The target was the BetI-type transcriptional repressor C-terminal domain-containing protein from Mycobacteroides chelonae.

Target sequence: MNGNYWVSLVDQDRDSVLLFFEFCLNAARGTIARTEVAQELDMTRKSIATLLLRAGARLNQPLHAPPDELASVILALCSGYDLQQLVEPQSISPDVFISTLARFVERI

Starting nanobody, numbered sequentially along its chain: QVQLVESGGGLVQPRGSLRLSCAASGFTLDYSRNSWYRQAPGKEREMVSTISPRDGSTNYSDSVKGRFTISRDNAKNTVYLHMNSLKPEDTAVYYCNAKFYRVYPWGQGTQVTVSS

Predicted structure:
């Protein structure tokens, strides 16, 4: 258990992904404050960073870059995958995405 | 920092009432799905109630329909579970969680005990 957080690397339901992108777009358009989005993105990045730190400790290997920066890259990959799945469901196998992401995390 | 803190649990007599609170800090509950779960000794954790992001649509397990009400106060960034007509079978640790995108924080739980 990662403190008081859980991060899901498995498939996300469509409504959760749509809400996330609507939230980000509304902040970009100025219909909600950008600081609200920043808080939610920070929560997500910190949760991923915690997973990366635990993985590095388990392998007795320090991360090669600051955990928050690596977490931002992981979030970008997940968000890009989610966007493609919204438009073209089943265009990328979830198993391929998860295994590729796992190998990327292991080399960090 | 992101936290969910439950409060309001305690010892109550049958047919009594309690209100549980789940206060969030570090994120906005309005953009998340908020749920209450409970776990009785020797049983698996089960969903009790959920409130949908934005429109506030609610859902309840059959065992609590008509007795429990979930609500959200966006100004206080807090989710409530109003429990009425309590039964000994409602005795459990009650957990709050929120799901936002790929992350879902959990609270530490609050004990509700309904005496017989």
């Amino acid at each position: 258990m990662n403190g008081n957080y859980w991060v899901s690397l498995v498939d996300q339901d469509r409504d959760s992904v749509l809400l996330f992108f609507e939230f980000c777009l509304n902040a970009a358009r100025g219909t909600i404050a950008r600081t609200e989005v920043a808080q939610e993105l920070d929560m997500t990045r910190k949760s991923i960073a915690t997973l990366l730190l635990r993985a590095g400790a388990r392998l007795n290997q320090p991360l090669h870059a600051p955990p928050d920066e690596l977490a931002s890259v992981i979030l970008a990959l997940c968000s890009g995958y989610d966007l493609q799945q919204l438009v073209e469901p089943q265009s990328i196998s979830p198993d391929v995405f998860i295994s590729t992401l796992a190998r990327f995390v292991e080399r960090i | 920092q992101v936290q969910l803190v439950e409060s309001g649990g305690g010892l109550v007599q049958p047919r009594g009432s309690l209100r549980l609170s789940c206060a969030a800090s570090g994120f906005t509950l309005d953009y998340s799905r908020n749920s209450w779960y409970r776990q009785a000794p020797g049983k698996e954790r089960e969903m009790v109630s959920t409130i949908s992001p934005r429109d506030g649509s609610t859902n309840y397990s059959d065992s609590v329909k008509g007795r429990f009400t979930i609500s959200r106060d966006n100004a206080k960034n807090t989710v409530y579970l109003h429990m009425n007509s309590l039964k000994p079978e409602d005795t459990a640790v009650y957990y709050c969680n929120a799901k936002f995108y790929r992350v879902y924080p959990w609270g530490q739980g609050t004990q509700v005990t309904v005496s017989s």

Every structure and binding outcome here was computed, not measured.

The first mutant, R54E in the nanobody's CDR2, was predicted to impair binding severely. R54 had only grazed target L19, yet with glutamate there the complex could not be modelled reliably. The new negative charge may have been repelled by nearby target D15. The starting design remained the reference, the best design so far.

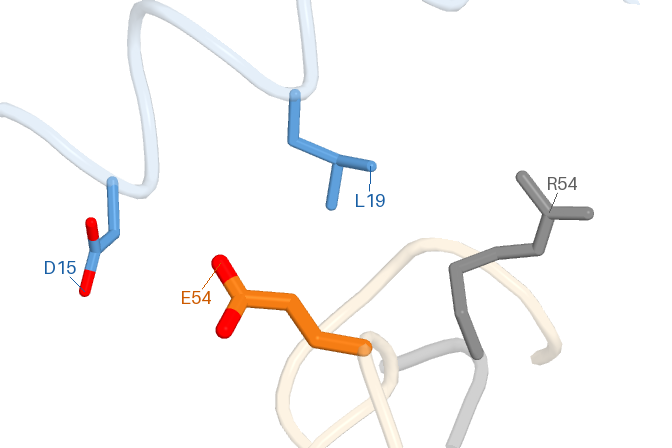
R54E laid onto the earlier pose, with the old side chain gray, the new one orange, and target D15 and L19 blue. Here and below, any dashes link polar atoms that lie close in one sampled model; some don't hold up in repeat predictions, and the text doesn't count them.

R102Y in CDR3 was predicted to be tolerated, without a gain, and was not kept. Arginine had hydrogen-bonded to the backbone of target S8 and formed a salt bridge with D82. In a shifted pose, tyrosine hydrogen-bonded to target D82, retained contact with C78 and reached L9 and T44, apparently an even trade.

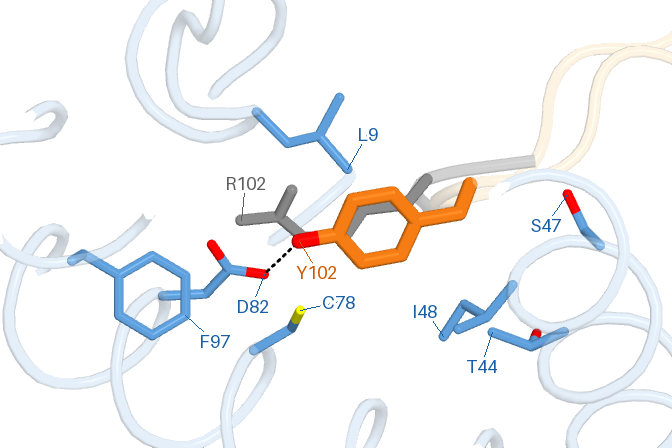
R102Y among target L9, T44, C78 and D82.

D30S in CDR1 brought a predicted gain and became the reference. Aspartate had made no lasting contact, and serine only brushed target E36 and E40. Removing a negative charge beside those glutamates probably eased repulsion. Binder Y31 also gained contact with target V37, and binder P53 with target F23.

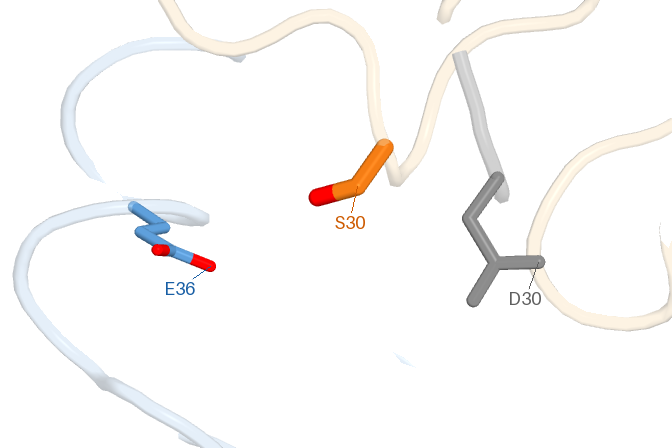
D30S beside target E36.

A mutant combining G26A, Y31K, F100T and Y104W was far less likely to bind, by the model, and was dropped. It had no dependable placement on the target. In the reference, binder Y31 and F100 both lay against target F23 and E40, while binder Y104 paired with target W6. Losing the rings at 31 and 100 may have hurt, but no single swap could be blamed.

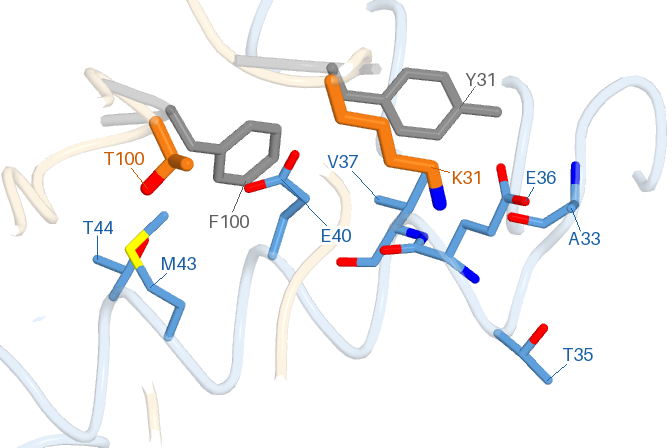
Y31K and F100T laid onto the earlier pose, near target E36, V37, E40 and M43.

Together, F27G, T28S, F100N and Y104M gave a large predicted loss, so the reference stood. No credible complex emerged. Aromatic side chains had been removed from contacts with target M43, F20, F23 and W6, suggesting that too much nonpolar packing was surrendered at once.

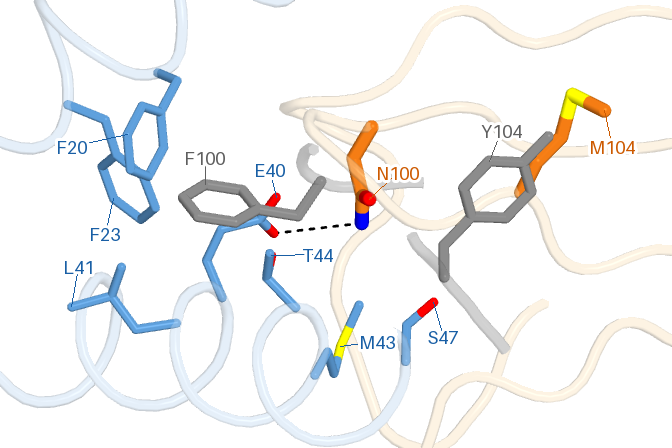
F100N and Y104M with target F20, F23, E40 and M43.

S32R in CDR1 was predicted to improve binding and was carried forward. Serine's hydrogen bond to target E40 became a salt bridge, and binder R33 and R54 gained salt bridges to target D15. A long, positive side chain seemed to suit this acidic surface.

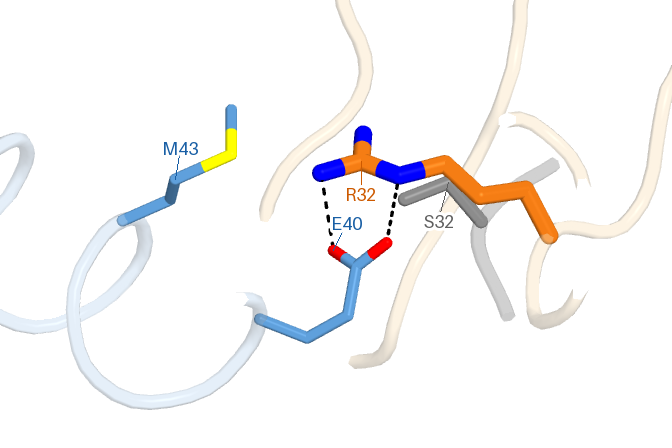
S32R beside target E40 and M43.

The combination of Y31L, S52R, R102Y and V103L was predicted to be advantageous and became the reference. The pose shifted, and binder R52 formed a salt bridge with target D15, where serine had made no stable contact. Binder L31 still touched target F23 and E36, though without tyrosine's hydrogen bond. Binder Y102 rested against target L9 and C78 and hydrogen-bonded to D82, while position 103 exchanged target Y5 and S47 for M43, keeping T44. The added charge pair was a plausible contributor, but its effect was not isolated.

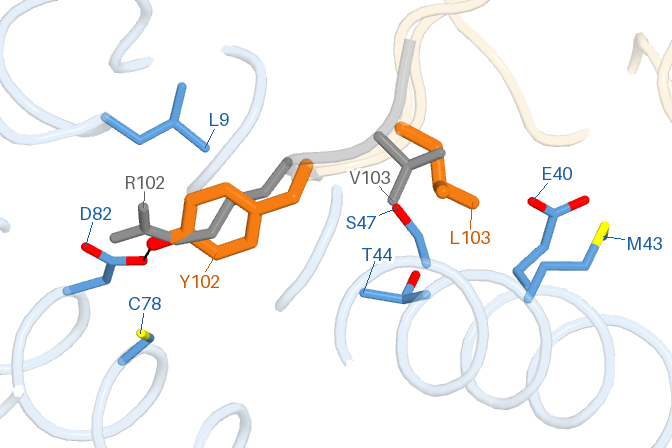
R102Y and V103L among target L9, M43, T44, C78 and D82.

With Y101W in CDR3, the nanobody was less likely to bind, by the model, so tyrosine stayed. It had nestled among target L9, V17, F20 and L75 while hydrogen-bonding to S79 and D82. Tryptophan kept the bond to target S79 and reached L41 and T44, but lost L9, V17 and D82. The bulkier ring, lacking a hydroxyl, appeared to match this partly polar pocket less well.

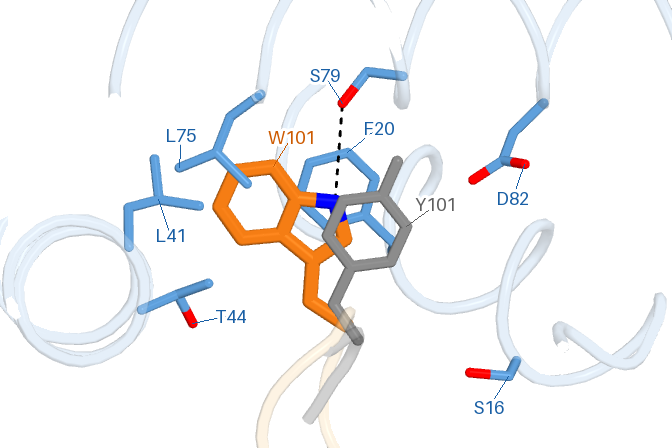
Y101W among target F20, L41, L75, S79 and D82.

R54L left predicted binding about the same and was not adopted. Arginine had leaned on target F23 and I32, and leucine kept the F23 contact. Set beside R54E, this suggested that avoiding a negative charge here mattered more than keeping a positive one, although the two were tested in different backgrounds.

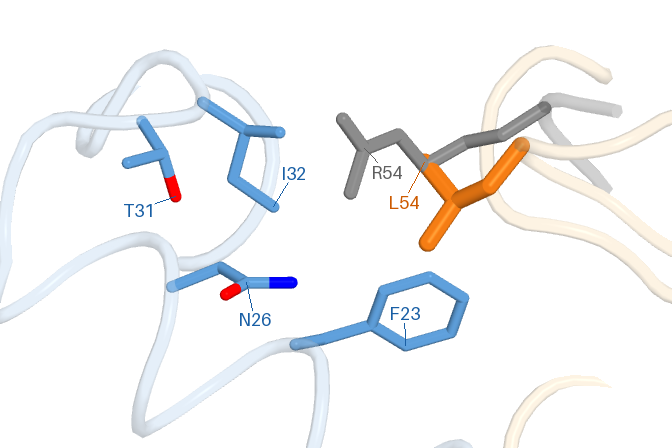
R54L near target F23 and I32.

The reversion Y102R was predicted to be neutral, and the reference kept tyrosine. Arginine recovered its salt bridge with target D82 and its bonds to the S8 and L9 backbone, while binder Y101 and L103 lost some contacts. The earlier combined gain therefore probably came from among Y31L, S52R and V103L.

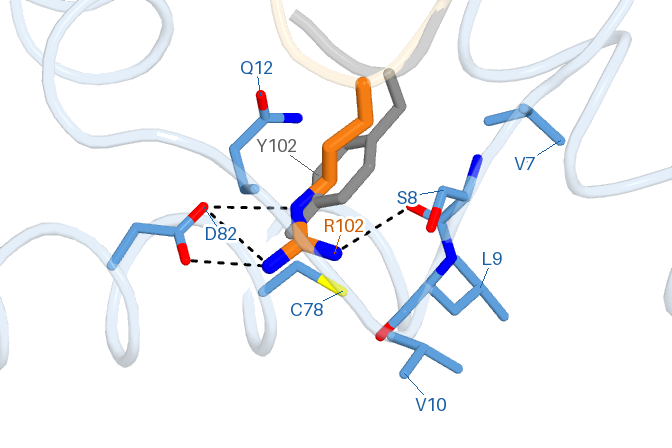
Y102R with target S8, L9, Q12, C78 and D82.

R33E in CDR1 was predicted to be highly damaging and was rejected. Arginine had formed salt bridges with target D13 and D15, whereas glutamate found no lasting partner and the pose moved. Reversing the charge likely turned attraction into repulsion.

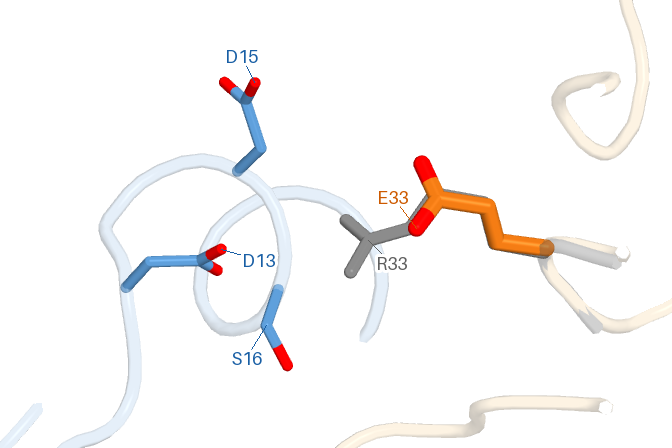
R33E near target D13, D15 and S16.

For G26A, T28Y, K99R and Y101R together, the result was a steep predicted loss, and none was retained. Position 99 gave up its salt bridge with target D13 for hydrogen bonds to D11 and Q12. Binder R101 formed a salt bridge with target D82 and still touched F20, but lost L9, V17, L75 and S79. A charge pair may have been poor compensation for the tyrosine ring, though the accompanying swaps left the cause uncertain.

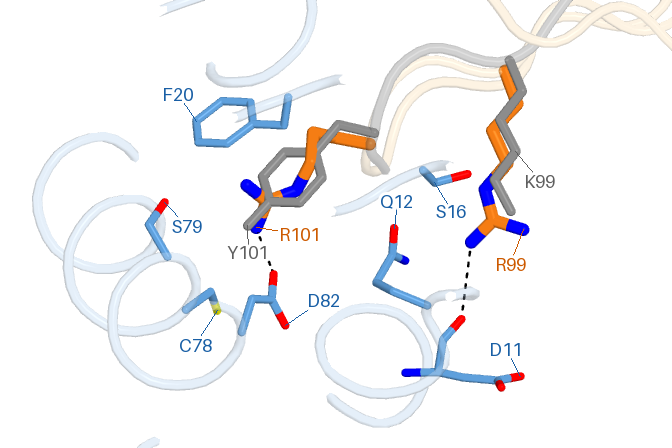
Y101R and K99R with target D11, Q12, F20 and D82.

The mutant carrying T28R, R54D, F100I and Y102I was predicted to impair binding greatly and was discarded. The model could not settle on a bound arrangement. An acid at 54 and a missing ring at 100 both echoed earlier losses, and the hydroxyl that had bonded to target D82 from position 102 was also gone. Any of these could have contributed.

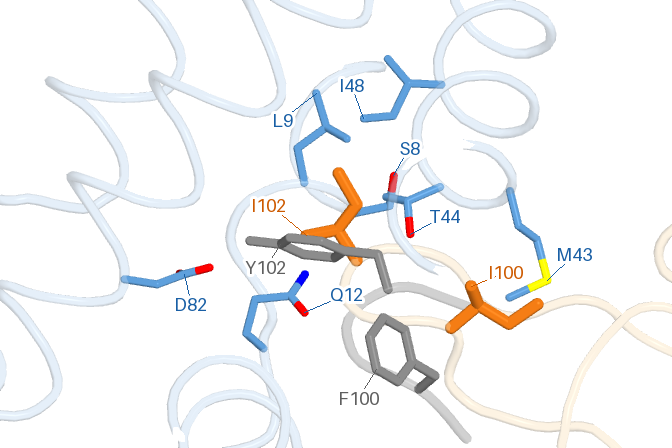
Y102I and F100I with target L9, M43, T44 and D82.

R32N made binding much less likely, by the model, and arginine was kept. Its salt bridge with target E40 was removed, and no reliable complex remained. Asparagine, like the original serine, is short and neutral, so the position seemed to favor arginine's reach and charge.

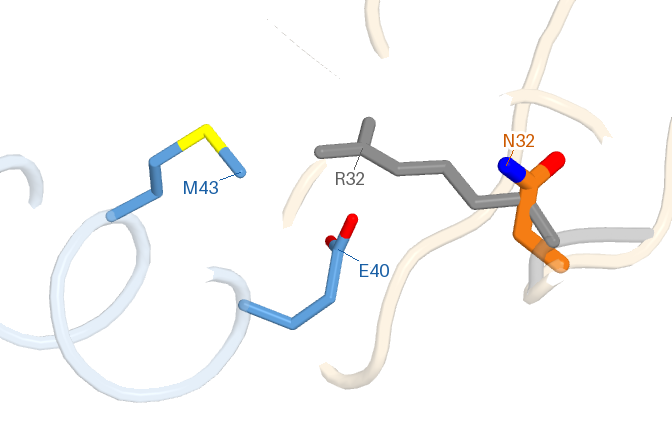
R32N laid onto the earlier pose, beside target E40 and M43.

T28S in CDR1 was predicted to improve binding and entered the reference. Threonine and serine alike only skimmed target E40, although binder R32 now packed against that glutamate as well as pairing with its charge. Dropping a methyl group may have let the loop settle, but the contacts at 28 did not explain the gain.

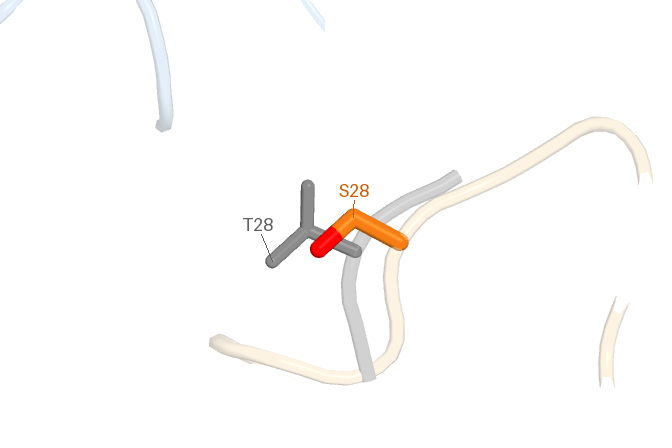
T28S in the nanobody, with no target residue close enough to be drawn.

F100L in CDR3 produced a large predicted loss and was set aside. Leucine touched target F20, F23 and E40 just as phenylalanine had, but binder R32 lost its packing against target E40, and binder Y101 lost target L75. The broad, flat ring probably filled the site better and supported neighboring contacts.

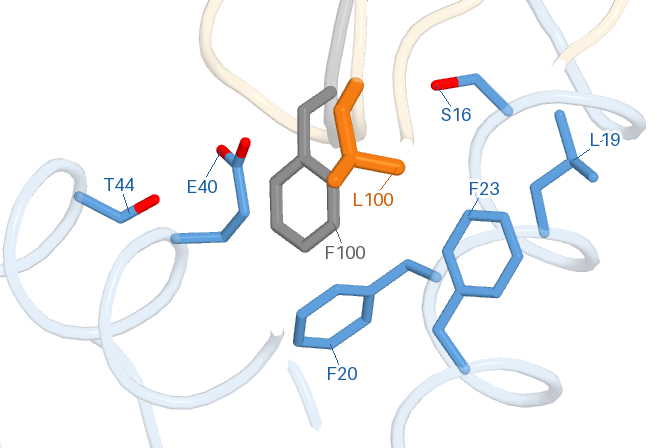
F100L among target F20, F23 and E40.

F100H was predicted to be severely damaging, leaving the reference unchanged. Phenylalanine had sat against target F20 and F23, whereas the histidine mutant could not be placed with confidence. A smaller, more polar ring was apparently no substitute. Taken with F100L, this pointed to a need for both aromatic shape and hydrophobicity.

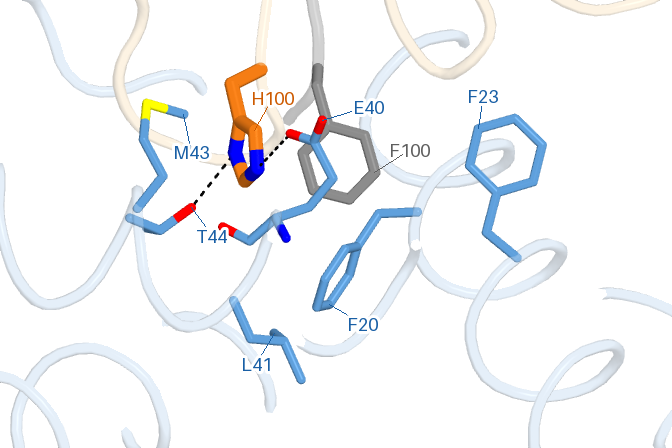
F100H with target F20, F23, E40 and L41.

The best design carried T28S, D30S, Y31L, S32R, S52R, R102Y and V103L. It had a confidently modelled interface and was predicted to be far more likely to bind than the starting nanobody.

Final sequence: QVQLVESGGGLVQPRGSLRLSCAASGFSLSLRRNSWYRQAPGKEREMVSTIRPRDGSTNYSDSVKGRFTISRDNAKNTVYLHMNSLKPEDTAVYYCNAKFYYLYPWGQGTQVTVSS

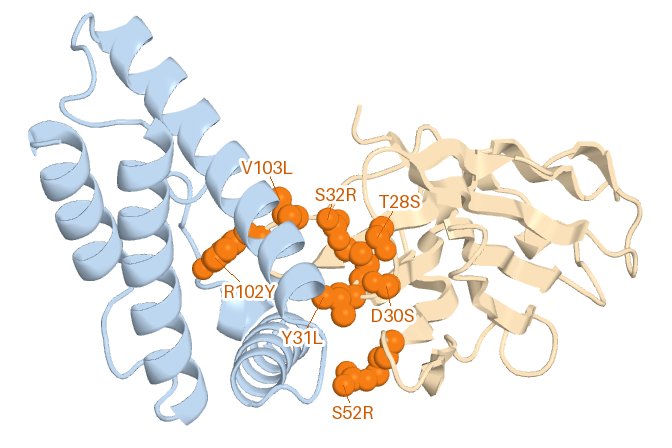
The whole final complex, with the target pale blue, the nanobody pale orange and side chains that differ from the start as orange spheres.

Against this target, the predictions favored an aromatic CDR3 core bordered by positive charge. Binder position 100 called for phenylalanine against target F20 and F23, and position 101 for tyrosine, which combined nonpolar packing with hydrogen bonds to target S79 and D82. Position 102 accepted tyrosine or arginine, each engaging target C78 and D82. Around that core, binder R32 paired with target E40, while binder R33, R52 and K99 covered the acidic patch at target D13 and D15. Serine was favored at binder positions 28 and 30, and leucines at 31 and 103 supplied further packing, though neither was tested alone. The predictions argued against replacing binder F100 or Y101, putting a short neutral residue at 32, or placing acids at 30, 33 or 54, near the target's own negative charges.